# Side-chain swaps in a minibinder against a DUF4261 protein

The target is a DUF4261 domain-containing protein from Gammaproteobacteria.

Target sequence: MTMLFYGFDKYEVEGVAGVWMRTYGAQAYGLPDFAALAEGHHEGERYSGVFNNILAYLRQSGAAMAAGHTMQIGETTYMKLREPAENEYYLQGPGTTLVAELIESDQVNH

Starting binder, the first template: SLFDLDKENDGKKVFSLLLMKIEKNAEKFFKVLFLGEGDFELDSELYEELKEEVKKMSPEERKEFYEEGLEAVKTIKEAGRPENSPEYLVIIVD

Co-folded model of the target and the binder:
């Protein structure tokens, strides 16, 4: 049996269009936290499930993920991980945070 | 590299609980769940199933998970997240 307990939140940042979705506290397990910028709250709800599945896998497997990695999260849906930009100071935390961005399937490993 | 998340989680029993407004009650929650001690109720069939799985664990294992839970709560608080944000508890049974 493997346990993972972490926080999740949705919030808006002044001057940034959209809704940030992010996790908190995954560093307790030596894991990164994840963030994504959604166009609205409906799209943002999808990210909570995606991040939950990623974190559960990493916690169980001991695998690592880093900036530059691409993940298939659906039949035609992919994400690429990056580090927070310098101006994304509101994403900083005590551990590593990775920003997940949707990419088109034709940009995967070309 | 490419990773297929849906394929990797296939065939495992996963308890994923979305917890609302539990942060001030997290110690009570983990005491009831792992130690069977105290008063805490959650209206969730998934929570009741999880309690049955926890009863299969040794007392030593239950204590270890209880202590892990308290440390995870501390880590979330130290991360400076907005108050009253939801938490996920994920338990994976192989």
């Amino acid at each position: 049996m493997t346990m993972l307990f972490y926080g999740f939140d949705k919030y808006e940042v002044e001057g940034v269009a959209g809704v940030w979705m992010r996790t908190y506290g995954a560093q307790a397990y030596g894991l990164p936290d994840f963030a994504a910028l959604a166009e609205g709250h409906h799209e943002g709800e999808r990210y909570s499930g995606v991040f939950n599945n990623i974190l559960a896998y990493l916690r169980q497997s001991g695998a690592a993920m880093a900036a530059g990695h691409t993940m298939q999260i659906g039949e035609t849906t992919y994400m690429k991980l990056r580090e927070p930009a310098e101006n994304e100071y509101y994403l900083q935390g005590p551990g590593t945070t990775l920003v997940a961005e949707l990419i088109e399937s034709d940009q995967v490993n070309h | 590299s490419l990773f297929d998340l849906d394929k990797e989680n296939d065939g495992k029993k996963v308890f994923s609980l979305l917890l609302m407004k539990i942060e001030k009650n997290a110690e009570k929650f983990f005491k009831v769940l792992f130690l069977g001690e105290g008063d805490f109720e959650l209206d969730s069939e998934l929570y009741e199933e999880l309690k049955e799985e926890v009863k299969k664990m040794s007392p030593e294992e239950r204590k270890e998970f209880y202590e892990e839970g308290l440390e995870a709560v501390k880590t979330i608080k130290e991360a400076g997240r907005p108050e009253n944000s939801p938490e996920y508890l994920v338990i994976i049974v192989d």

All structures and outcomes described here are computed predictions, and none is an experimental measurement.

## Step 1: Phe3Arg and Asp6Glu

Phe3Arg with Asp6Glu leaves predicted affinity about the same, and the template stays. In the binder's opening loop, Phe3 rests against target Tyr57 and Met65 and makes a backbone hydrogen bond to target Gln72. Arg3 only grazes target Glu75, but binder Leu2 takes over the bond, which may offset the loss. Binder position 6, in the first helix, makes little contact with either acid.

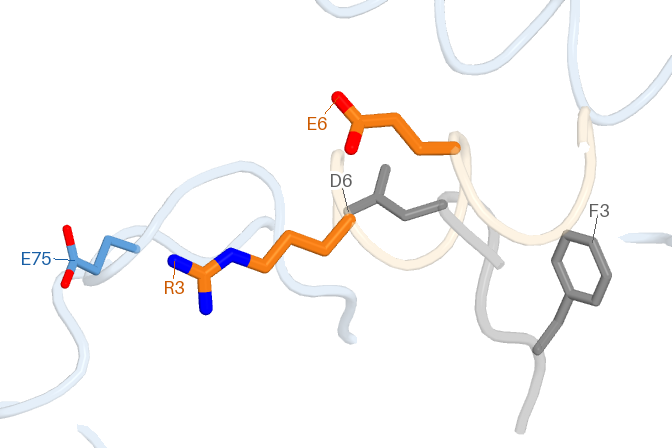
Phe3Arg and Asp6Glu near target Glu75, with the old binder overlaid on the new pose, old side chains in gray, new ones in orange and target residues in blue. Dashes in these pictures mark polar contacts in a single prediction; the description keeps to bonds found in a majority of the models.

## Step 2: Ala72Ser and Pro86Leu

The Ala72Ser, Pro86Leu variant is a poorer predicted binder and is set aside. In the binder's fourth helix, Ser72 keeps alanine's contact with target Phe5 and adds a hydrogen bond to target Tyr29. Binder loop residue Leu86 retains proline's backbone bond to target Phe8 and also packs against that residue. These gains do not explain the decline.

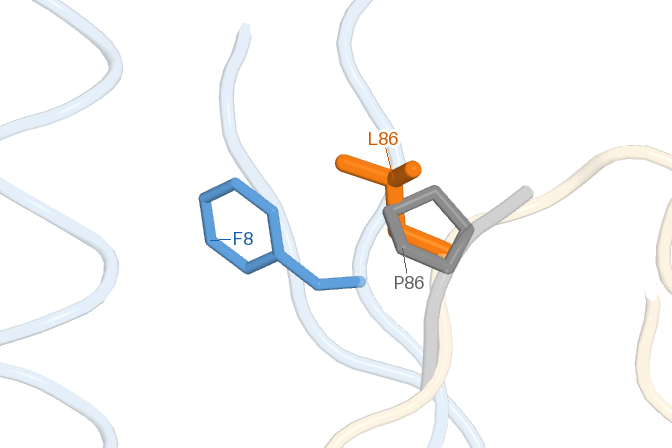
Pro86Leu beside target Phe8.

## Step 3: Ser1Thr and Ile91Leu

Predicted affinity is essentially unchanged by Ser1Thr and Ile91Leu, so neither is kept. Binder Thr1 makes the same backbone bond to target Thr70 as serine does. On the binder's second strand, Leu91 covers target Met1 and Met3, as isoleucine does. The flexible methionines seem able to accommodate either hydrophobic shape.

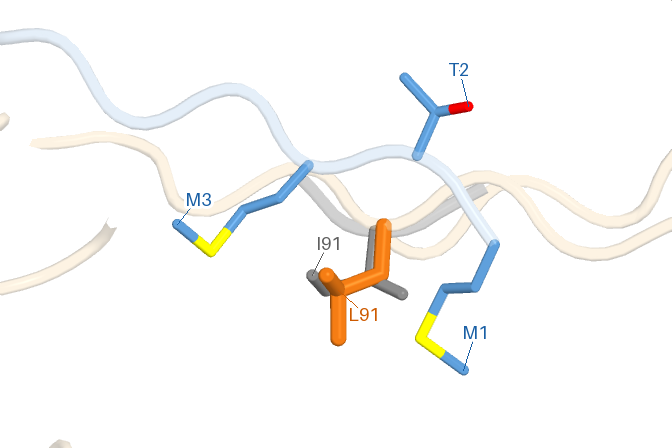
Ile91Leu with target Met1, Thr2 and Met3.

## Step 4: Val90Phe and Ile92Tyr

Swapping in Val90Phe and Ile92Tyr lowers predicted affinity, and the template stands. Binder Val90 and Ile92 pair with the target's first strand through backbone hydrogen bonds to its Leu4 and Thr2. The aromatic replacements lose those bonds: Phe90 lies on target Met3 and Phe5, while Tyr92 leaves target Ala56 and Gln60 for Met1. One or both rings may be too bulky for the original pairing.

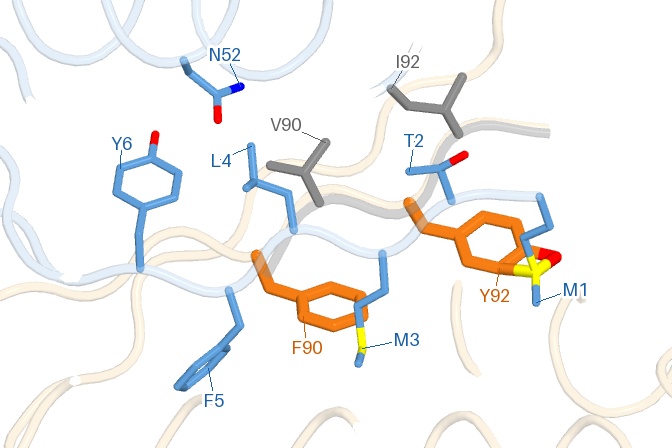
Val90Phe and Ile92Tyr with target Met1 through Tyr6 and Asn52.

## Step 5: Glu68Leu and Glu87Trp

Glu68Leu and Glu87Trp give a poorer predicted binder and are dropped. In the binder's fourth helix, Glu68 touches target Met3 and forms a salt bridge with target Arg59. Uncharged leucine loses the bridge and hardly reaches the methionine. On the binder's second strand, Trp87 trades target Phe5 for Tyr6, Gly7, Tyr24 and Gly25. The lost charge pair may outweigh this broader contact, though either swap could be responsible.

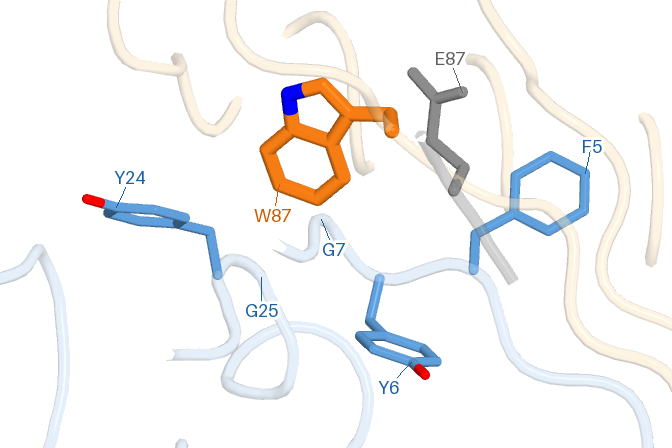
Glu87Trp among target Phe5, Tyr6, Gly7, Tyr24 and Gly25.

## Step 6: Leu89Lys and Ile92Leu

With Leu89Lys and Ile92Leu, predicted affinity is lower than the template's. Binder Leu89 sits on target Met3 and Phe5, a hydrophobic patch ill suited to a charge. Lys89 instead bonds to target Ser48 and the backbone of target Tyr6. Binder position 92 loses its backbone bond to target Thr2 and moves onto Met1 and Met3. The strand appears to slip by one residue, and neither swap is retained.

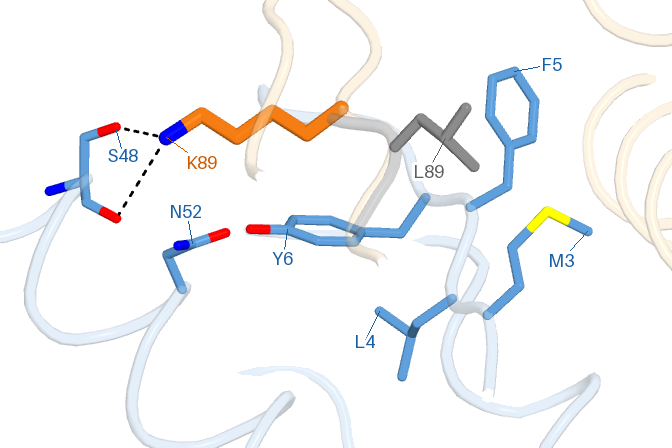
Leu89Lys with target Met3 through Tyr6, Ser48 and Asn52.

## Step 7: Leu2Met and Leu89Gln

Combining Leu2Met with Leu89Gln yields a poorer predicted binder, leaving the template in place. Binder Met2 preserves leucine's contacts with target Thr70, Tyr78 and Val108. Binder Gln89 behaves much like lysine, leaving target Met3 and Phe5 to hydrogen-bond with Tyr6, Ser48 and Asn52. Since glutamine is neutral, the shared problem is plausibly the loss of hydrophobic cover.

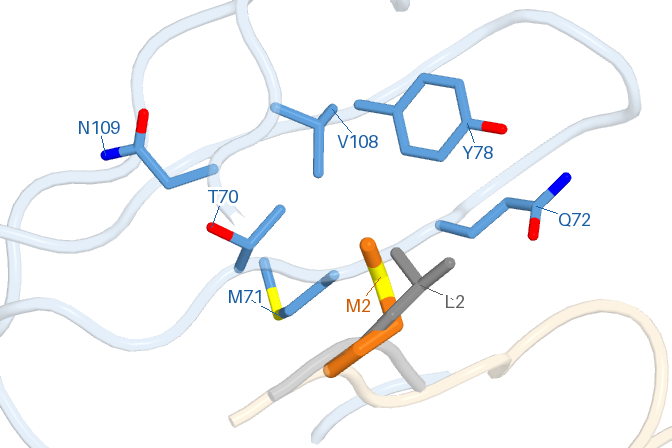
Leu2Met near target Thr70, Gln72, Tyr78 and Val108.

## Step 8: Phe65Leu and Ile91Thr

Predicted affinity falls with Phe65Leu and Ile91Thr, and both are discarded. Binder Phe65, in the fourth helix, and Ile91 each cover target Met1 and Met3. Leu65 reaches only the first of these, while the more polar Thr91 turns to bond with target Asn52 and the Leu4 backbone. Thinner packing around the methionines or another apparent strand slip could account for the result.

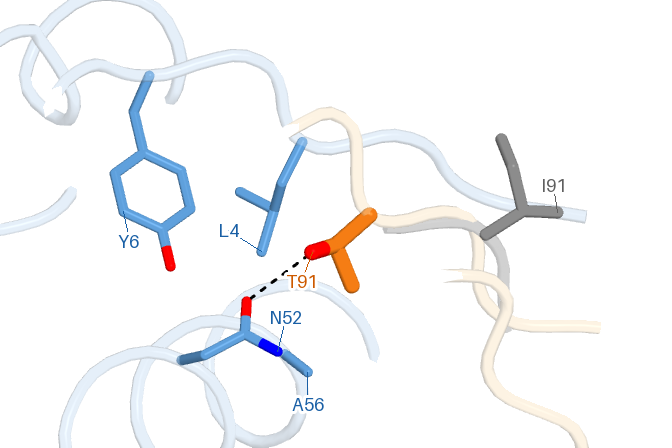
Ile91Thr with target Leu4, Tyr6, Asn52 and Ala56, the old binder superimposed on the new pose.

## Step 9: Phe30Met and Phe65Thr

Phe30Met plus Phe65Thr makes a poorer predicted binder, so the template holds. In the binder's second helix, Met30 still meets target Phe5. Binder Thr65 keeps target Met3 but loses Met1. Each swap removes an aromatic ring from the hydrophobic patch, and the replacements probably fill the space less well.

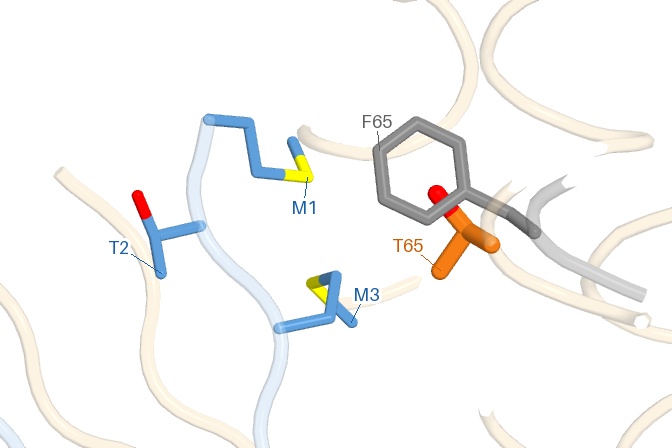
Phe65Thr beside target Met1, Thr2 and Met3.

## Step 10: Leu5Glu and Phe30Tyr

Leu5Glu and Phe30Tyr lower predicted affinity and are not kept. In the binder's first helix, Leu5 nestles against target Asn53 and Ile54 and bonds to the Gln72 backbone, whereas Glu5 merely brushes Asn53. Binder Tyr30 has only faint contact with target Met3 and Phe5, where phenylalanine packs against Phe5. Both swaps bring polar groups to sites that appear to prefer nonpolar ones.

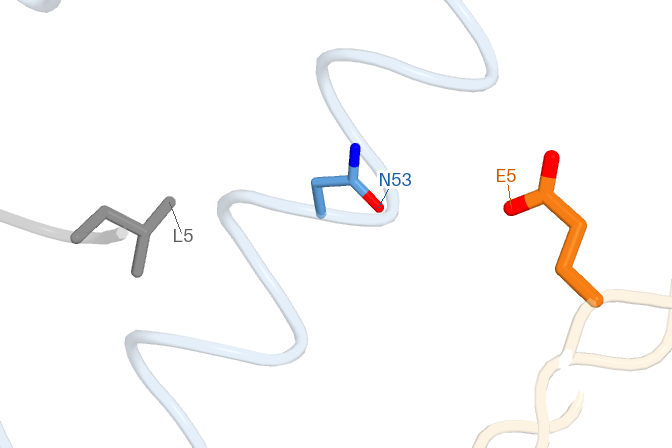
Leu5Glu near target Asn53, with the old binder laid over the new pose.

## Step 11: Phe3Tyr and Tyr88Asn

The design with Phe3Tyr and Tyr88Asn is a better predicted binder and becomes the template. Binder Tyr3 gives up target Tyr57, Met65 and Gln72 and only skims Ile73 and Gly74. On the binder's second strand, Asn88 loses tyrosine's packing on target Tyr6 and Phe8, and its backbone bond moves from Tyr6 to Phe8.

Binder Glu87 also gains a backbone bond to target Phe8, and binder Lys12 engages target Asn53 and Ala56. The pattern suggests a two-residue shift in strand pairing that may seat the binder better, although neither swap is tested alone.

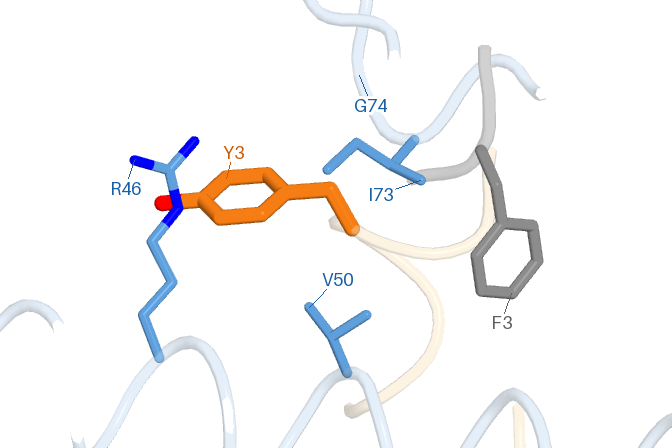
Phe3Tyr with target Arg46, Val50, Ile73 and Gly74, the old binder overlaid on the new pose.

## Step 12: Phe65Leu and Pro86Glu

After Phe65Leu and Pro86Glu, predicted affinity is far lower, and the template is unchanged. Binder Leu65 keeps target Met3 but loses Thr2. Binder Pro86 lies against target Asp9 and Tyr24 in this template, and Glu86 exchanges those contacts for a salt bridge to target Lys10. That bridge seems a poor substitute for the lost packing, and removing proline may also loosen the loop.

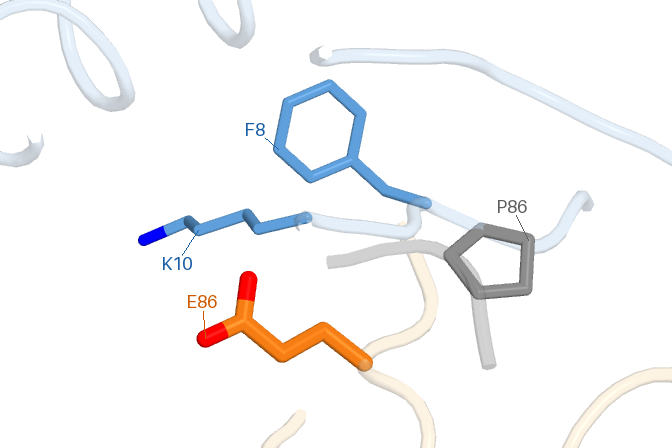
Pro86Glu with target Phe8 and Lys10, the old binder superimposed on the new pose.

## Step 13: Tyr3Phe and Met57Phe

Tyr3Phe together with Met57Phe produces a poorer predicted binder, which is set aside. The restored binder Phe3 packs against target Tyr57 and Met71, where tyrosine makes little contact. Binder loop residue Phe57 touches target Met1 and Met3, just as methionine does. Elsewhere, binder Glu87 loses its backbone bond to target Phe8. That loss may matter, since contacts at the swapped positions do not explain the decline.

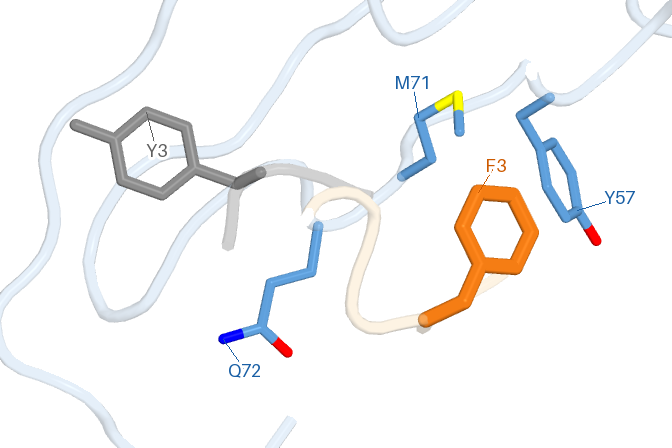
Tyr3Phe near target Tyr57, Met71 and Gln72, with the old binder laid over the new pose.

## Step 14: Met57Phe and Gly80Ser

Predicted affinity is higher with Met57Phe and Gly80Ser, and both enter the template. Binder Phe57 again keeps target Met1 and Met3. In the loop after the binder's fourth helix, Ser80 settles against target Tyr24, which glycine scarcely reaches, and binder Ile76 gains the same partner. Fuller packing around that tyrosine is a plausible cause. Phe57 appears in both a poorer and a better pair, so its own effect remains uncertain.

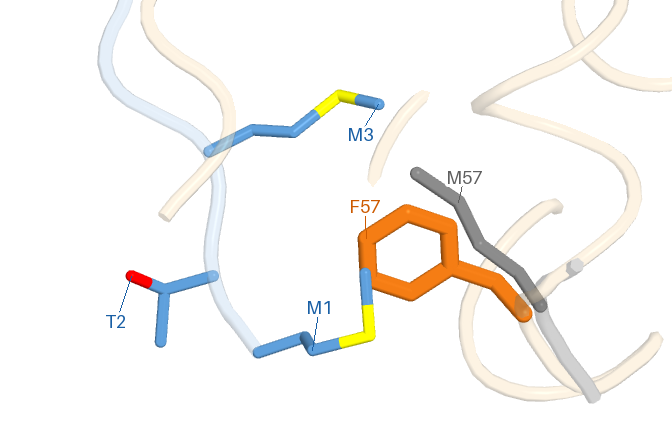
Met57Phe with target Met1, Thr2 and Met3.

## Step 15: Gly69Leu and Glu87Ile

The Gly69Leu, Glu87Ile variant is a far poorer predicted binder and is dropped. In the binder's fourth helix, Leu69 turns a glancing contact with target Phe5 into packing, but binder Phe34 loses target Met3 and Phe5, perhaps through crowding. Binder Glu87 hydrogen-bonds to target Phe8 and Asp9 and pairs with the charge of Lys10, despite the nearby like charge of Asp9. Ile87 loses all these links, which may unfasten this end of the strand.

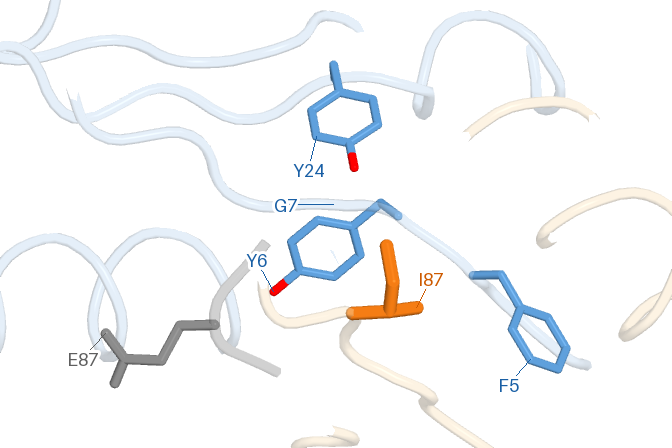
Glu87Ile with target Phe5, Tyr6, Gly7 and Tyr24, the old binder overlaid on the new pose.

## Step 16: Asn9Ala and Ala79His

Asn9Ala and Ala79His lower predicted affinity sharply, so the template stays. In the binder's first helix, Asn9 hydrogen-bonds to the backbone of target Asn53 and Tyr57. Alanine's methyl group cannot do this and finds no lasting contact. In the fourth helix, binder His79 keeps target Tyr24 and Pro94, adding a backbone hydrogen bond with Tyr24 and contact with Gly93, but binder Ile76 loses Tyr24. The missing polar anchor and the added bulk may both contribute.

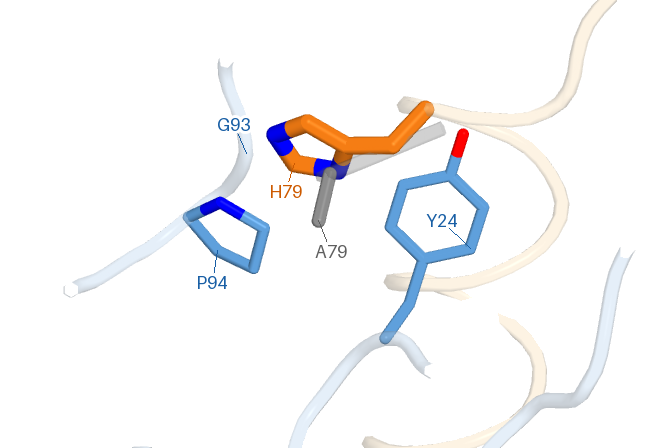
Ala79His among target Tyr24, Gly93 and Pro94.

## Step 17: Val93Ile and Asp94Asn

Val93Ile with Asp94Asn gives a better predicted binder, and both are carried forward. At the end of the binder's second strand, Ile93 keeps valine's contact with target Met3. Binder Asn94 retains the backbone bond to target Thr2 but loses aspartate's contacts with Gln60. Elsewhere, binder Ile91 gains target Met3, binder Lys12 gains target Asn52, and binder Arg81 forms a salt bridge with target Asp9. The benefit may come from this wider settling and cannot be assigned to one swap.

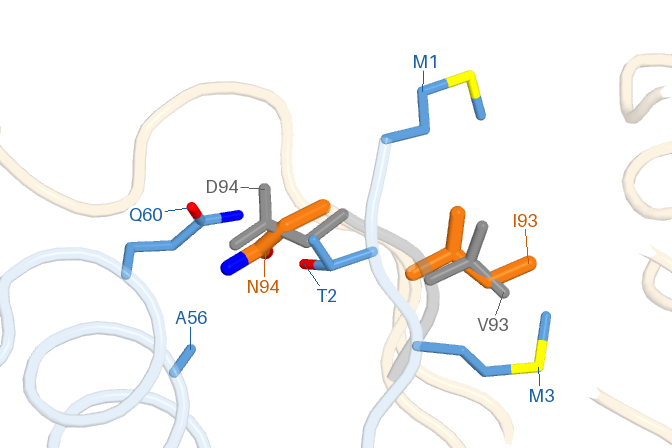
Val93Ile and Asp94Asn with target Met1, Thr2, Met3, Ala56 and Gln60.

## The resulting design

The best design comes from step 17 and carries Phe3Tyr, Met57Phe, Gly80Ser, Tyr88Asn, Val93Ile and Asp94Asn. Its predicted affinity is far higher than the starting binder's, and its interface is modelled with confidence.

Final sequence: SLYDLDKENDGKKVFSLLLMKIEKNAEKFFKVLFLGEGDFELDSELYEELKEEVKKFSPEERKEFYEEGLEAVKTIKEASRPENSPENLVIIIN

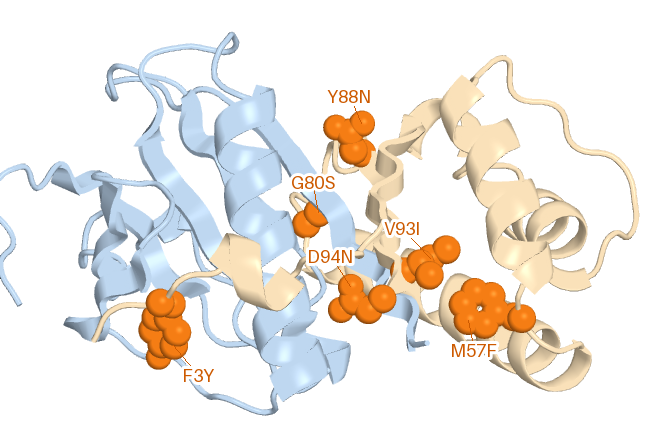
The whole final complex, with the target in pale blue, the binder in pale orange and side chains that differ from the start as orange spheres.

## What this target wants from a binder

The predictions favor a strand paired along the target's first strand, with binder Asn88, Val90, Ile92 and Asn94 bonding to the backbone of target Phe8, Tyr6, Leu4 and Thr2, respectively. They also favor hydrophobic cover for target Met1, Met3 and Phe5, supplied by binder phenylalanines 30, 34, 57 and 65 and isoleucines 91 and 93.

Around this core, the preferred design packs binder Ile76, Pro86 and the small Ala79 and Ser80 against target Tyr24. Charges are complementary, with binder Glu87 meeting target Lys10 and binder Arg81 meeting target Asp9. The target helix around Asn53 and Tyr57 takes a nonpolar side chain at binder position 5 and hydrogen-bonding ones at 6, 9 and 12.

Because the swaps come in pairs, the cautions are inferences. The predictions disfavor shrinking binder Phe65, placing polar side chains on the hydrophobic patch, putting aromatic rings at binder positions 90 and 92 together, and replacing binder Pro86, Glu87 or Asn9. Added bulk at binder positions 69 and 79 is also suspect, since new local contacts there accompany large drops in predicted affinity.